Designing a minibinder against nucleoside 2-deoxyribosyltransferase

The target was nucleoside 2-deoxyribosyltransferase from Lactobacillaceae, an enzyme that transfers deoxyribose between nucleobases.

Target sequence, possibly a single domain: MLIYNGGDMLSVATQAQKAKENAQLRAMGFEVWSPQEDKEINDKQHQTQESNDHLAELIFEHDTIGMEEADIIIFEVANTNVGTCVEIGQMAQRMRNKAFFPPIYFHSYDIRRTNIPETGDRRSTSINQYLYGAILSLNPKGIQTWDEIVEEVERWL

Starting sequence of the 64-residue binder: MNYEDMSFEELVDYVNANEAELSPEDRQIILDILFEMYIELGGKDPDLREAAWEVIHRLQMALR

A model of the two together, with the target as the first chain:
Amino acid sequence: MLIYNGGDMLSVATQAQKAKENAQLRAMGFEVWSPQEDKEINDKQHQTQESNDHLAELIFEHDTIGMEEADIIIFEVANTNVGTCVEIGQMAQRMRNKAFFPPIYFHSYDIRRTNIPETGDRRSTSINQYLYGAILSLNPKGIQTWDEIVEEVERWL
Amino acid sequence: MNYEDMSFEELVDYVNANEAELSPEDRQIILDILFEMYIELGGKDPDLREAAWEVIHRLQMALR
Repeated sequence: MLIYNGGDMLSVATQAQKAKENAQLRAMGFEVWSPQEDKEINDKQHQTQESNDHLAELIFEHDTIGMEEADIIIFEVANTNVGTCVEIGQMAQRMRNKAFFPPIYFHSYDIRRTNIPETGDRRSTSINQYLYGAILSLNPKGIQTWDEIVEEVERWL
Repeated sequence: MNYEDMSFEELVDYVNANEAELSPEDRQIILDILFEMYIELGGKDPDLREAAWEVIHRLQMALR
């Protein structure tokens, strides 16, 4: 059973957190598709001249294939993770085209808050409303903690 | 059984009560109907939508 573990991986801390998540999911018995582990995209030693010339197209193609093949999808979400926002939009459109979609779960690395959206004039960070609408369309539970997601995906084994 | 004549709530309740006895063919028919109704429901009735989401994905996993 294959899990696509998505999210923005542009920092050392984020990459370290994703590596721990991938190891945990594999220890549970899942196969994991993780964009940061794609050596053709992310490791210069394994890149060809052709892959370097078309890197943006390869990133999009490989991550799209991963989402198409996955049995379960997990997204780390943030307003600033523009690549992940595109991926969520791809899945929302797939659902609206009446294609079947796997169980999709969402979590956030924003340690200050776990409930989105926030209301009122005192909010300092929140998920963009359009993005949150797409999230809720794909999973009515919205944004969950990583531990809640792990508990839910274990049901599919 | 004529699943197209059942309401969304009735179909969710029917699957929860009878899931172990459903043929693969019936599972696929119900899955297609529930999925279309899930999309049409949108943000209305969050509790039903969550219950339907669970049933949809249980049927999907059983058919893999």

The site combined two target loops, K98 to P103 and N139 to K141, with neighbouring helical residues such as M95, S137 and W156. It offered aromatic rings, prolines, accessible backbone groups and several charges, including D71 and R155. The binder met it with its second and third helices and its last residue.

Every structure and outcome described here was computed, and none was measured in an assay. Each round edited the current lead, initially the starting design, and was judged against it.

Round 1. Y38V, in the binder's second helix, greatly reduced predicted binding. The tyrosine had donated or accepted a hydrogen bond at the backbone of target S137 and rested against P140, whereas valine made no lasting contact. A short side chain without a hydroxyl probably could neither reach nor bond to this surface. The edit was dropped.

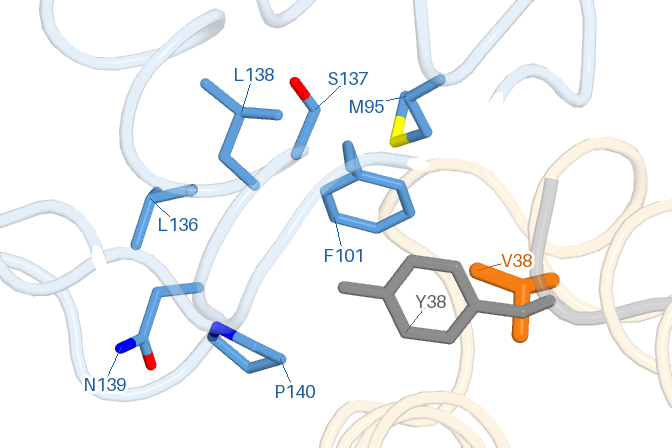
Y38V near target S137 and P140, with the old side chain in gray, the new one in orange and target residues in blue. The close-ups each come from a single predicted structure, whose polar contacts are dashed; the text follows the consensus of the predictions, so the two can differ.

Round 2. L31V+W53T+R64I came out far behind in the prediction. Binder L31 had touched target F100, and binder R64 had paired with target D71. Binder W53, in the third helix, had lain against target P103, Y105, N139 and P140 while hydrogen-bonding to the L138 backbone. The edited binder could not be placed reliably. Losing the broad indole ring was a plausible cause, although the edits were not separated.

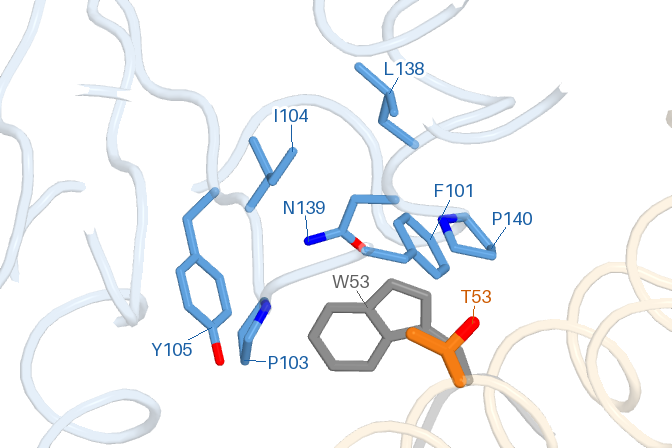
W53T among target P103, Y105, L138, N139 and P140.

Round 3. With L31Y+R49N+E54Y+R58K, predicted binding was reduced. Binder Y31 lost target F100, and N49 lacked arginine's hydrogen bonds to the target backbone at L136 and S137. Binder Y54 exchanged salt bridges to target K141 and R155 for packing against R155 and W156, while binder K58 still touched W156. The lost polar contacts may together have outweighed the new packing. The starting design stayed in place.

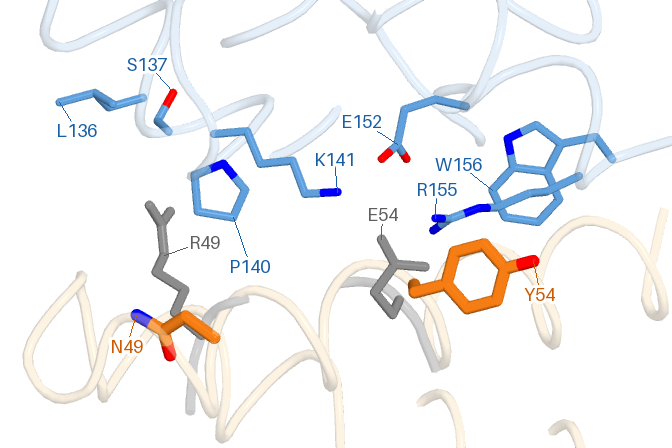
E54Y and R49N with target L136, S137, K141, R155 and W156.

Round 4. E54D left predicted binding essentially unchanged. The shorter acid, in the third helix, kept the salt bridge to target R155 but lost the one to K141. It also no longer sat close to the negatively charged target E152, so less repulsion may have offset less attraction. The edit was not kept.

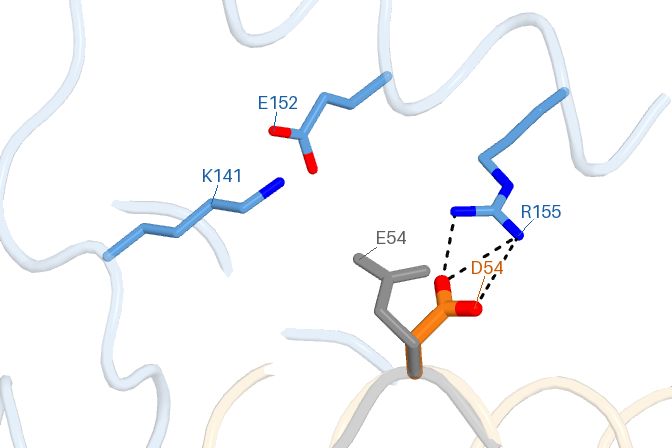
E54D beside target K141, E152 and R155.

Round 5. E36D+E50V+Q60Y+M61F improved predicted binding. Binder D36 retained the salt bridge to target K98, and V50 covered target P140 and K141 as glutamate had. Binder Y60 traded a hydrogen bond to the target F101 backbone for packing against F101 and P102. Binder F61 added target M1 and D71 to methionine's contacts with P103 and W156. Broader nonpolar contact may have helped, but this round singled out no edit. All four entered the current lead.

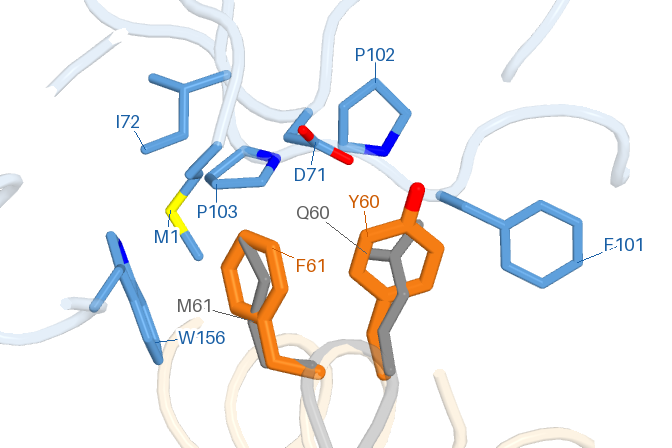
M61F and Q60Y with target M1, D71, F101, P102, P103 and W156.

Round 6. R49F+W53H+H57M+F61V fell far behind the current lead in the prediction. Along the binder's third helix, F49 lost the hydrogen bond to the target L136 backbone, and M57 lost the one to target P102. Binder H53 still bonded to target L138 but no longer reached P103, Y105 or K141, and V61 gave up target M1 and D71. Any of these losses could have contributed, and the set was discarded.

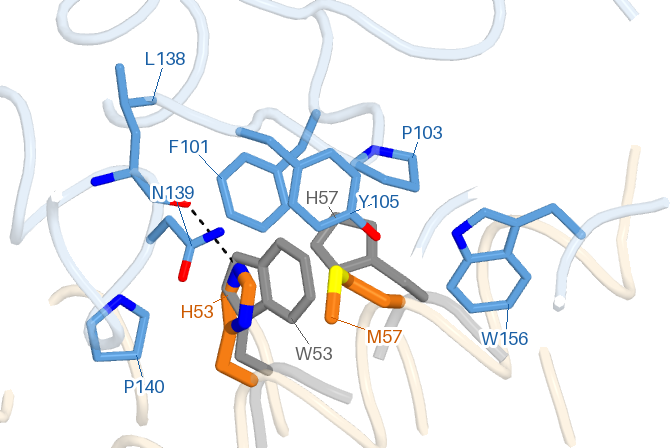
W53H and H57M near target F101, P103, Y105, L138 and W156.

Round 7. After the reversion F61M, predicted binding was about the same. Methionine touched target M1, P103 and W156, missing only D71 among phenylalanine's partners. Either hydrophobic side chain therefore seemed adequate, suggesting that the gain in round 5 owed more to the other edits. The current lead kept F61.

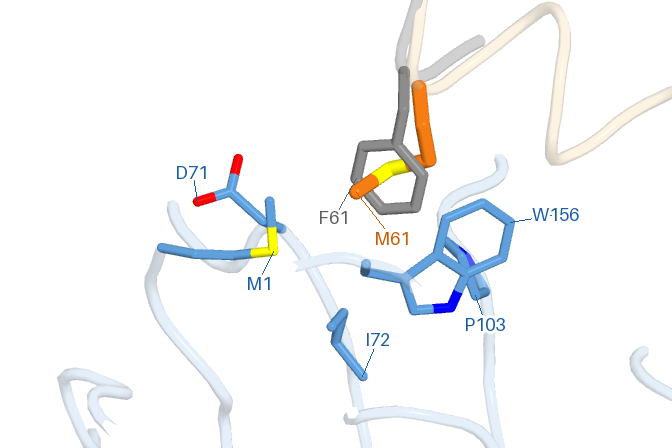
F61M beside target M1, D71, P103 and W156.

Round 8. F61R sharply reduced predicted binding. Arginine lay against target W156 and hydrogen-bonded to its backbone, but lost M1, D71 and P103. It formed no salt bridge with target D71. The new hydrogen bond apparently could not repay the lost packing and the cost of placing a charge on a largely nonpolar patch. The edit was rejected.

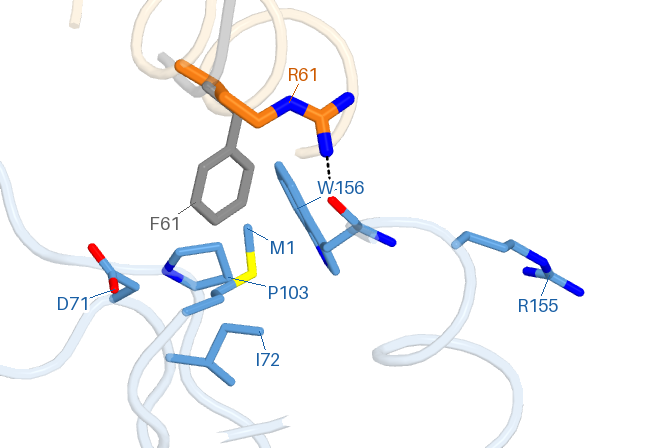
F61R with target M1, D71, P103 and W156.

Round 9. Y38H came out behind in the prediction. Histidine preserved both the hydrogen bond to the target S137 backbone and the contact with P140, so the contacts did not explain the decline. Taken with round 1, the result suggested that tyrosine's larger ring fitted best, with histidine a partial substitute and valine a poor one. Binder Y38 was retained.

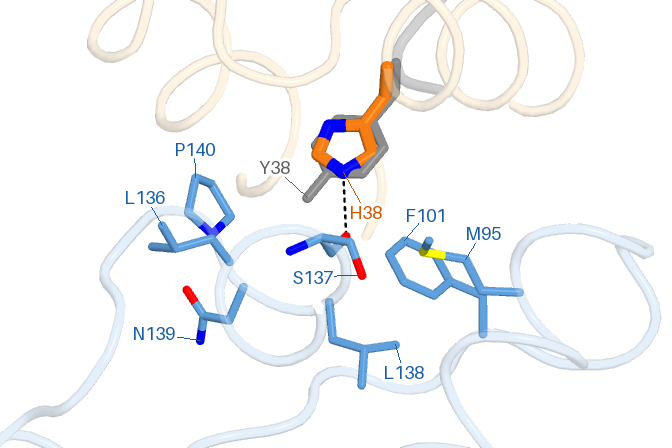
Y38H near target M95, F101, S137 and P140.

Round 10. Predicted binding was greatly reduced by R49I+W53T+H57I+Y60V. The original residues had supplied hydrogen bonds to the target backbone at L136, L138 and P102, along with packing across both loops. No dependable bound arrangement emerged with their smaller, beta-branched replacements, which also tend to suit helices poorly. Round 2 had likewise included W53T and given no reliable placement, casting suspicion on that edit without isolating it. None was kept.

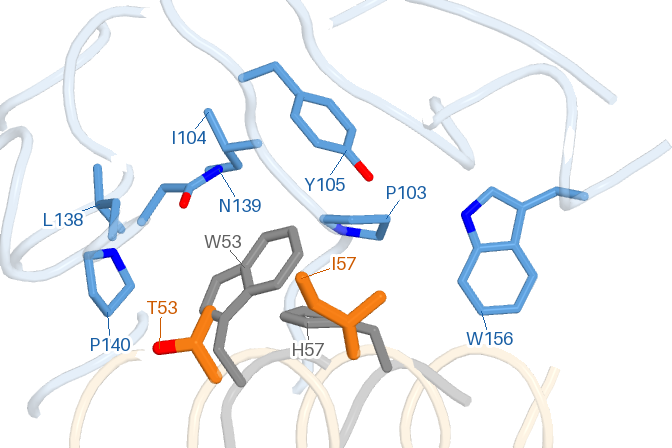
W53T and H57I among target P103, Y105, L138, P140 and W156.

Round 11. R49Y reduced predicted binding. Tyrosine still touched target P140 but did not reproduce arginine's hydrogen bond to the L136 backbone, and binder Y38 lost contact with P140. Arginine's long reach and ability to donate hydrogen bonds probably suited the backbone carbonyls here, so packing alone was an incomplete replacement. Binder R49 stayed.

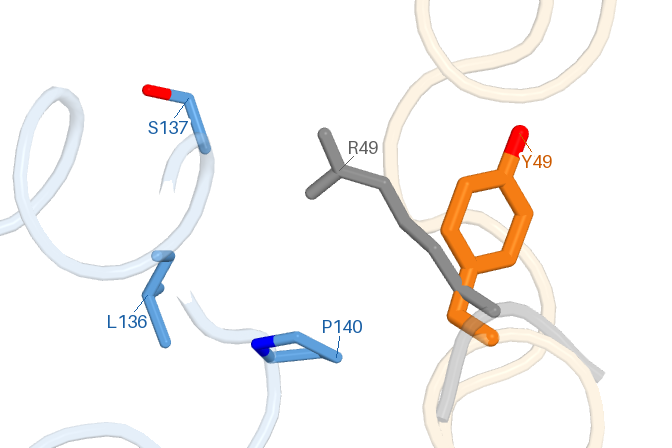
R49Y beside target L136, S137 and P140.

Round 12. Y60W finished about level with the current lead in the prediction. Tryptophan kept contact with target F101 but not P102, while binder E54 regained its salt bridge to target R155. The position seemed to accept either aromatic ring without rewarding extra size, and tyrosine was carried forward.

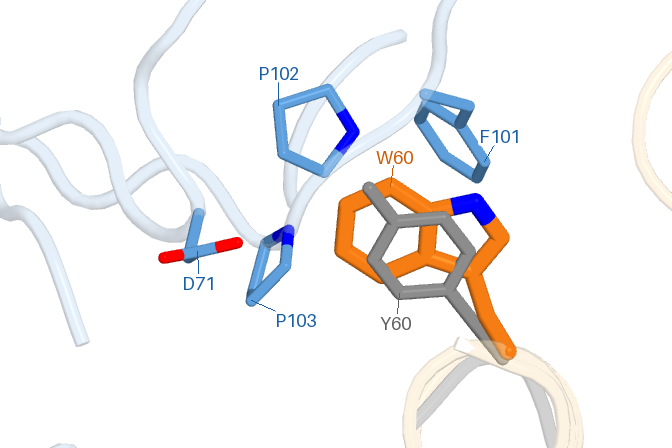
Y60W near target F101, P102 and P103.

Round 13. F35M, in the second helix, came out ahead in the prediction. Methionine kept phenylalanine's contacts with target M95 and K98 and touched F101 in place of F100. Nearby, binder Y38 and I39 gained contact with target M95, and binder D36 settled against K98, although Y38 lost target P140. The flexible side chain may have let this helix seat more closely. The variant became the current lead.

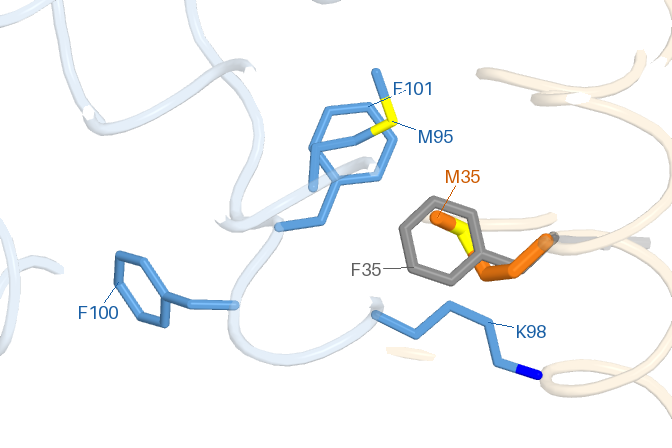
F35M with target M95, K98, F100 and F101.

Round 14. With F61H, predicted binding was reduced. Histidine touched only target W156, giving up M1, D71 and P103, and binder Y60 also lost P103. A ring alone was evidently insufficient. Since methionine had been tolerated and arginine had not, nonpolar bulk seemed the relevant property. The edit was set aside.

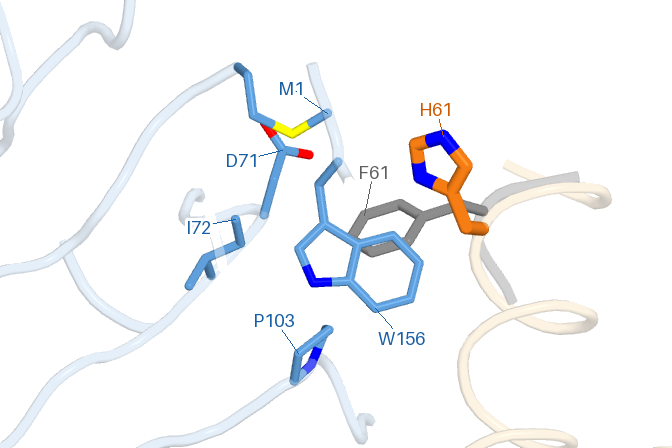
F61H beside target M1, D71, P103 and W156.

Round 15. V50Y+H57M+Y60I+F61W ended far behind in the prediction. Binder Y50 gained a hydrogen bond to target K141 but left P140, and W61 added target I72. Binder M57 lost histidine's hydrogen bonds to the target F101 and P102 backbone, while I60 lost target P102 and P103. Binder M35 and Y38 also parted from target M95. A looser hold on the loop may have outweighed the additions, though no single edit could be blamed. The current lead stood.

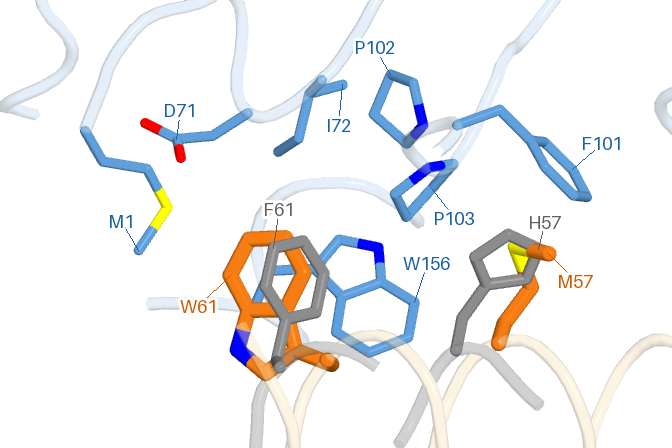
F61W and H57M among target I72, F101, P102, P103 and W156.

Round 16. R49E+E54L+H57Y+R64K greatly reduced predicted binding. Binder Y57 reproduced histidine's contacts, and K64 kept the salt bridge to target D71. However, binder E49 lost the hydrogen bond to target L136, and L54 only grazed target K141 and R155, where glutamate had formed salt bridges. These polar losses were the most visible explanation, but remained unproven in a combined change. All four edits were dropped.

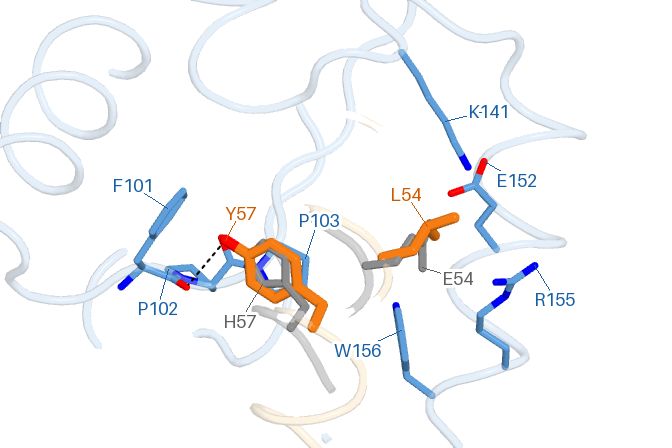
H57Y and E54L with target F101, P102, K141, R155 and W156.

Round 17. I56Y made no appreciable difference to predicted binding. Both side chains, projecting from the third helix, rested against target F101. The larger ring found no new partner, and binder D36 lost its packing against target K98. Isoleucine was retained.

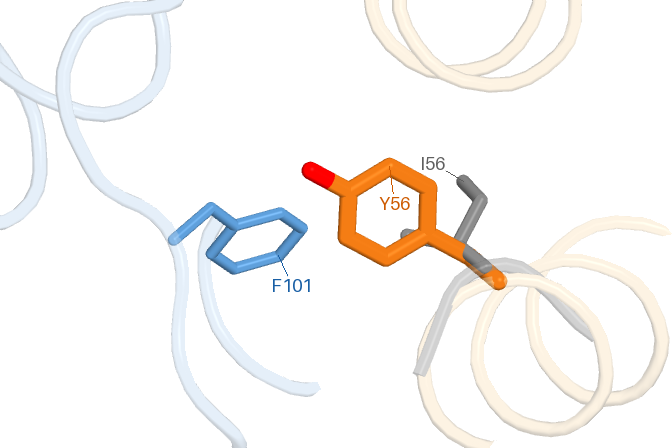
I56Y beside target F101.

Round 18. M1P+L41N+G42I improved predicted binding. Binder positions 1 and 41 had no persistent target contact before or after. Binder I42, in the loop following the second helix, placed a side chain against target S137 where glycine had offered none. Binder Y38 also recovered target P140, and R49 added a hydrogen bond to the target S137 backbone. The isoleucine may have steadied this edge of the interface, but indirect effects of the other edits could not be excluded. All three were kept.

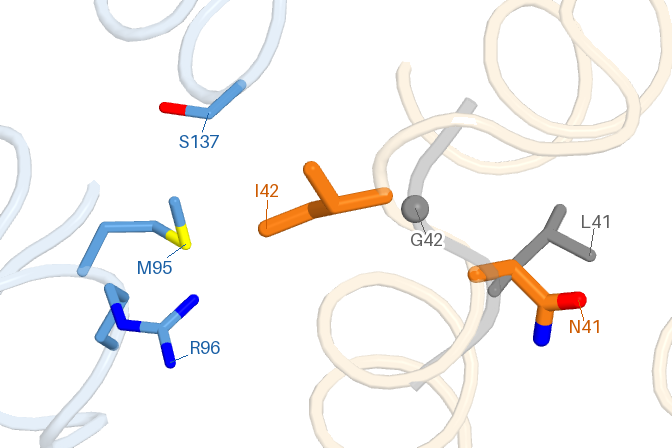
G42I and L41N with target M95, R96 and S137.

The best design came from round 18 and stood far ahead of the start in the prediction. It carried M1P+F35M+E36D+L41N+G42I+E50V+Q60Y+M61F.

Final sequence: PNYEDMSFEELVDYVNANEAELSPEDRQIILDILMDMYIENIGKDPDLRVAAWEVIHRLYFALR

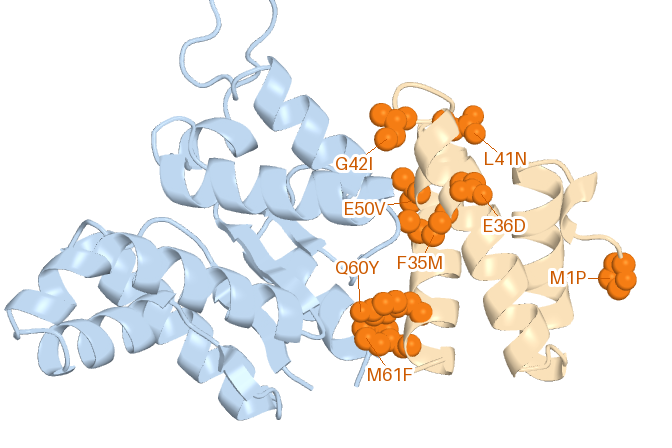
The final complex, with the target in pale blue, the binder in pale orange and side chains that differ from the start as orange spheres.

Against this target, the predictions favored nonpolar packing combined with hydrogen bonds to exposed backbone. Single edits supported binder Y38 at target S137, binder R49 at target L136, a flexible methionine at binder position 35, and phenylalanine or methionine at position 61 against target P103 and W156. Binder W53 and H57 formed the modelled centre of the interface, each offering a ring that both packed and bonded to backbone, although they were only ever changed alongside other residues.

Around that centre, the predictions accepted tyrosine or tryptophan at binder position 60, isoleucine or tyrosine at 56, and either acid at 54 facing target R155. The favored design also had aliphatic side chains at 42 and 50, an acid at 36 facing target K98, and a base at 64 facing target D71. The predictions argued against smaller residues at binder position 38, polar or charged ones at 61, loss of the hydrogen-bond donor at 49, and combinations that replaced W53 or H57.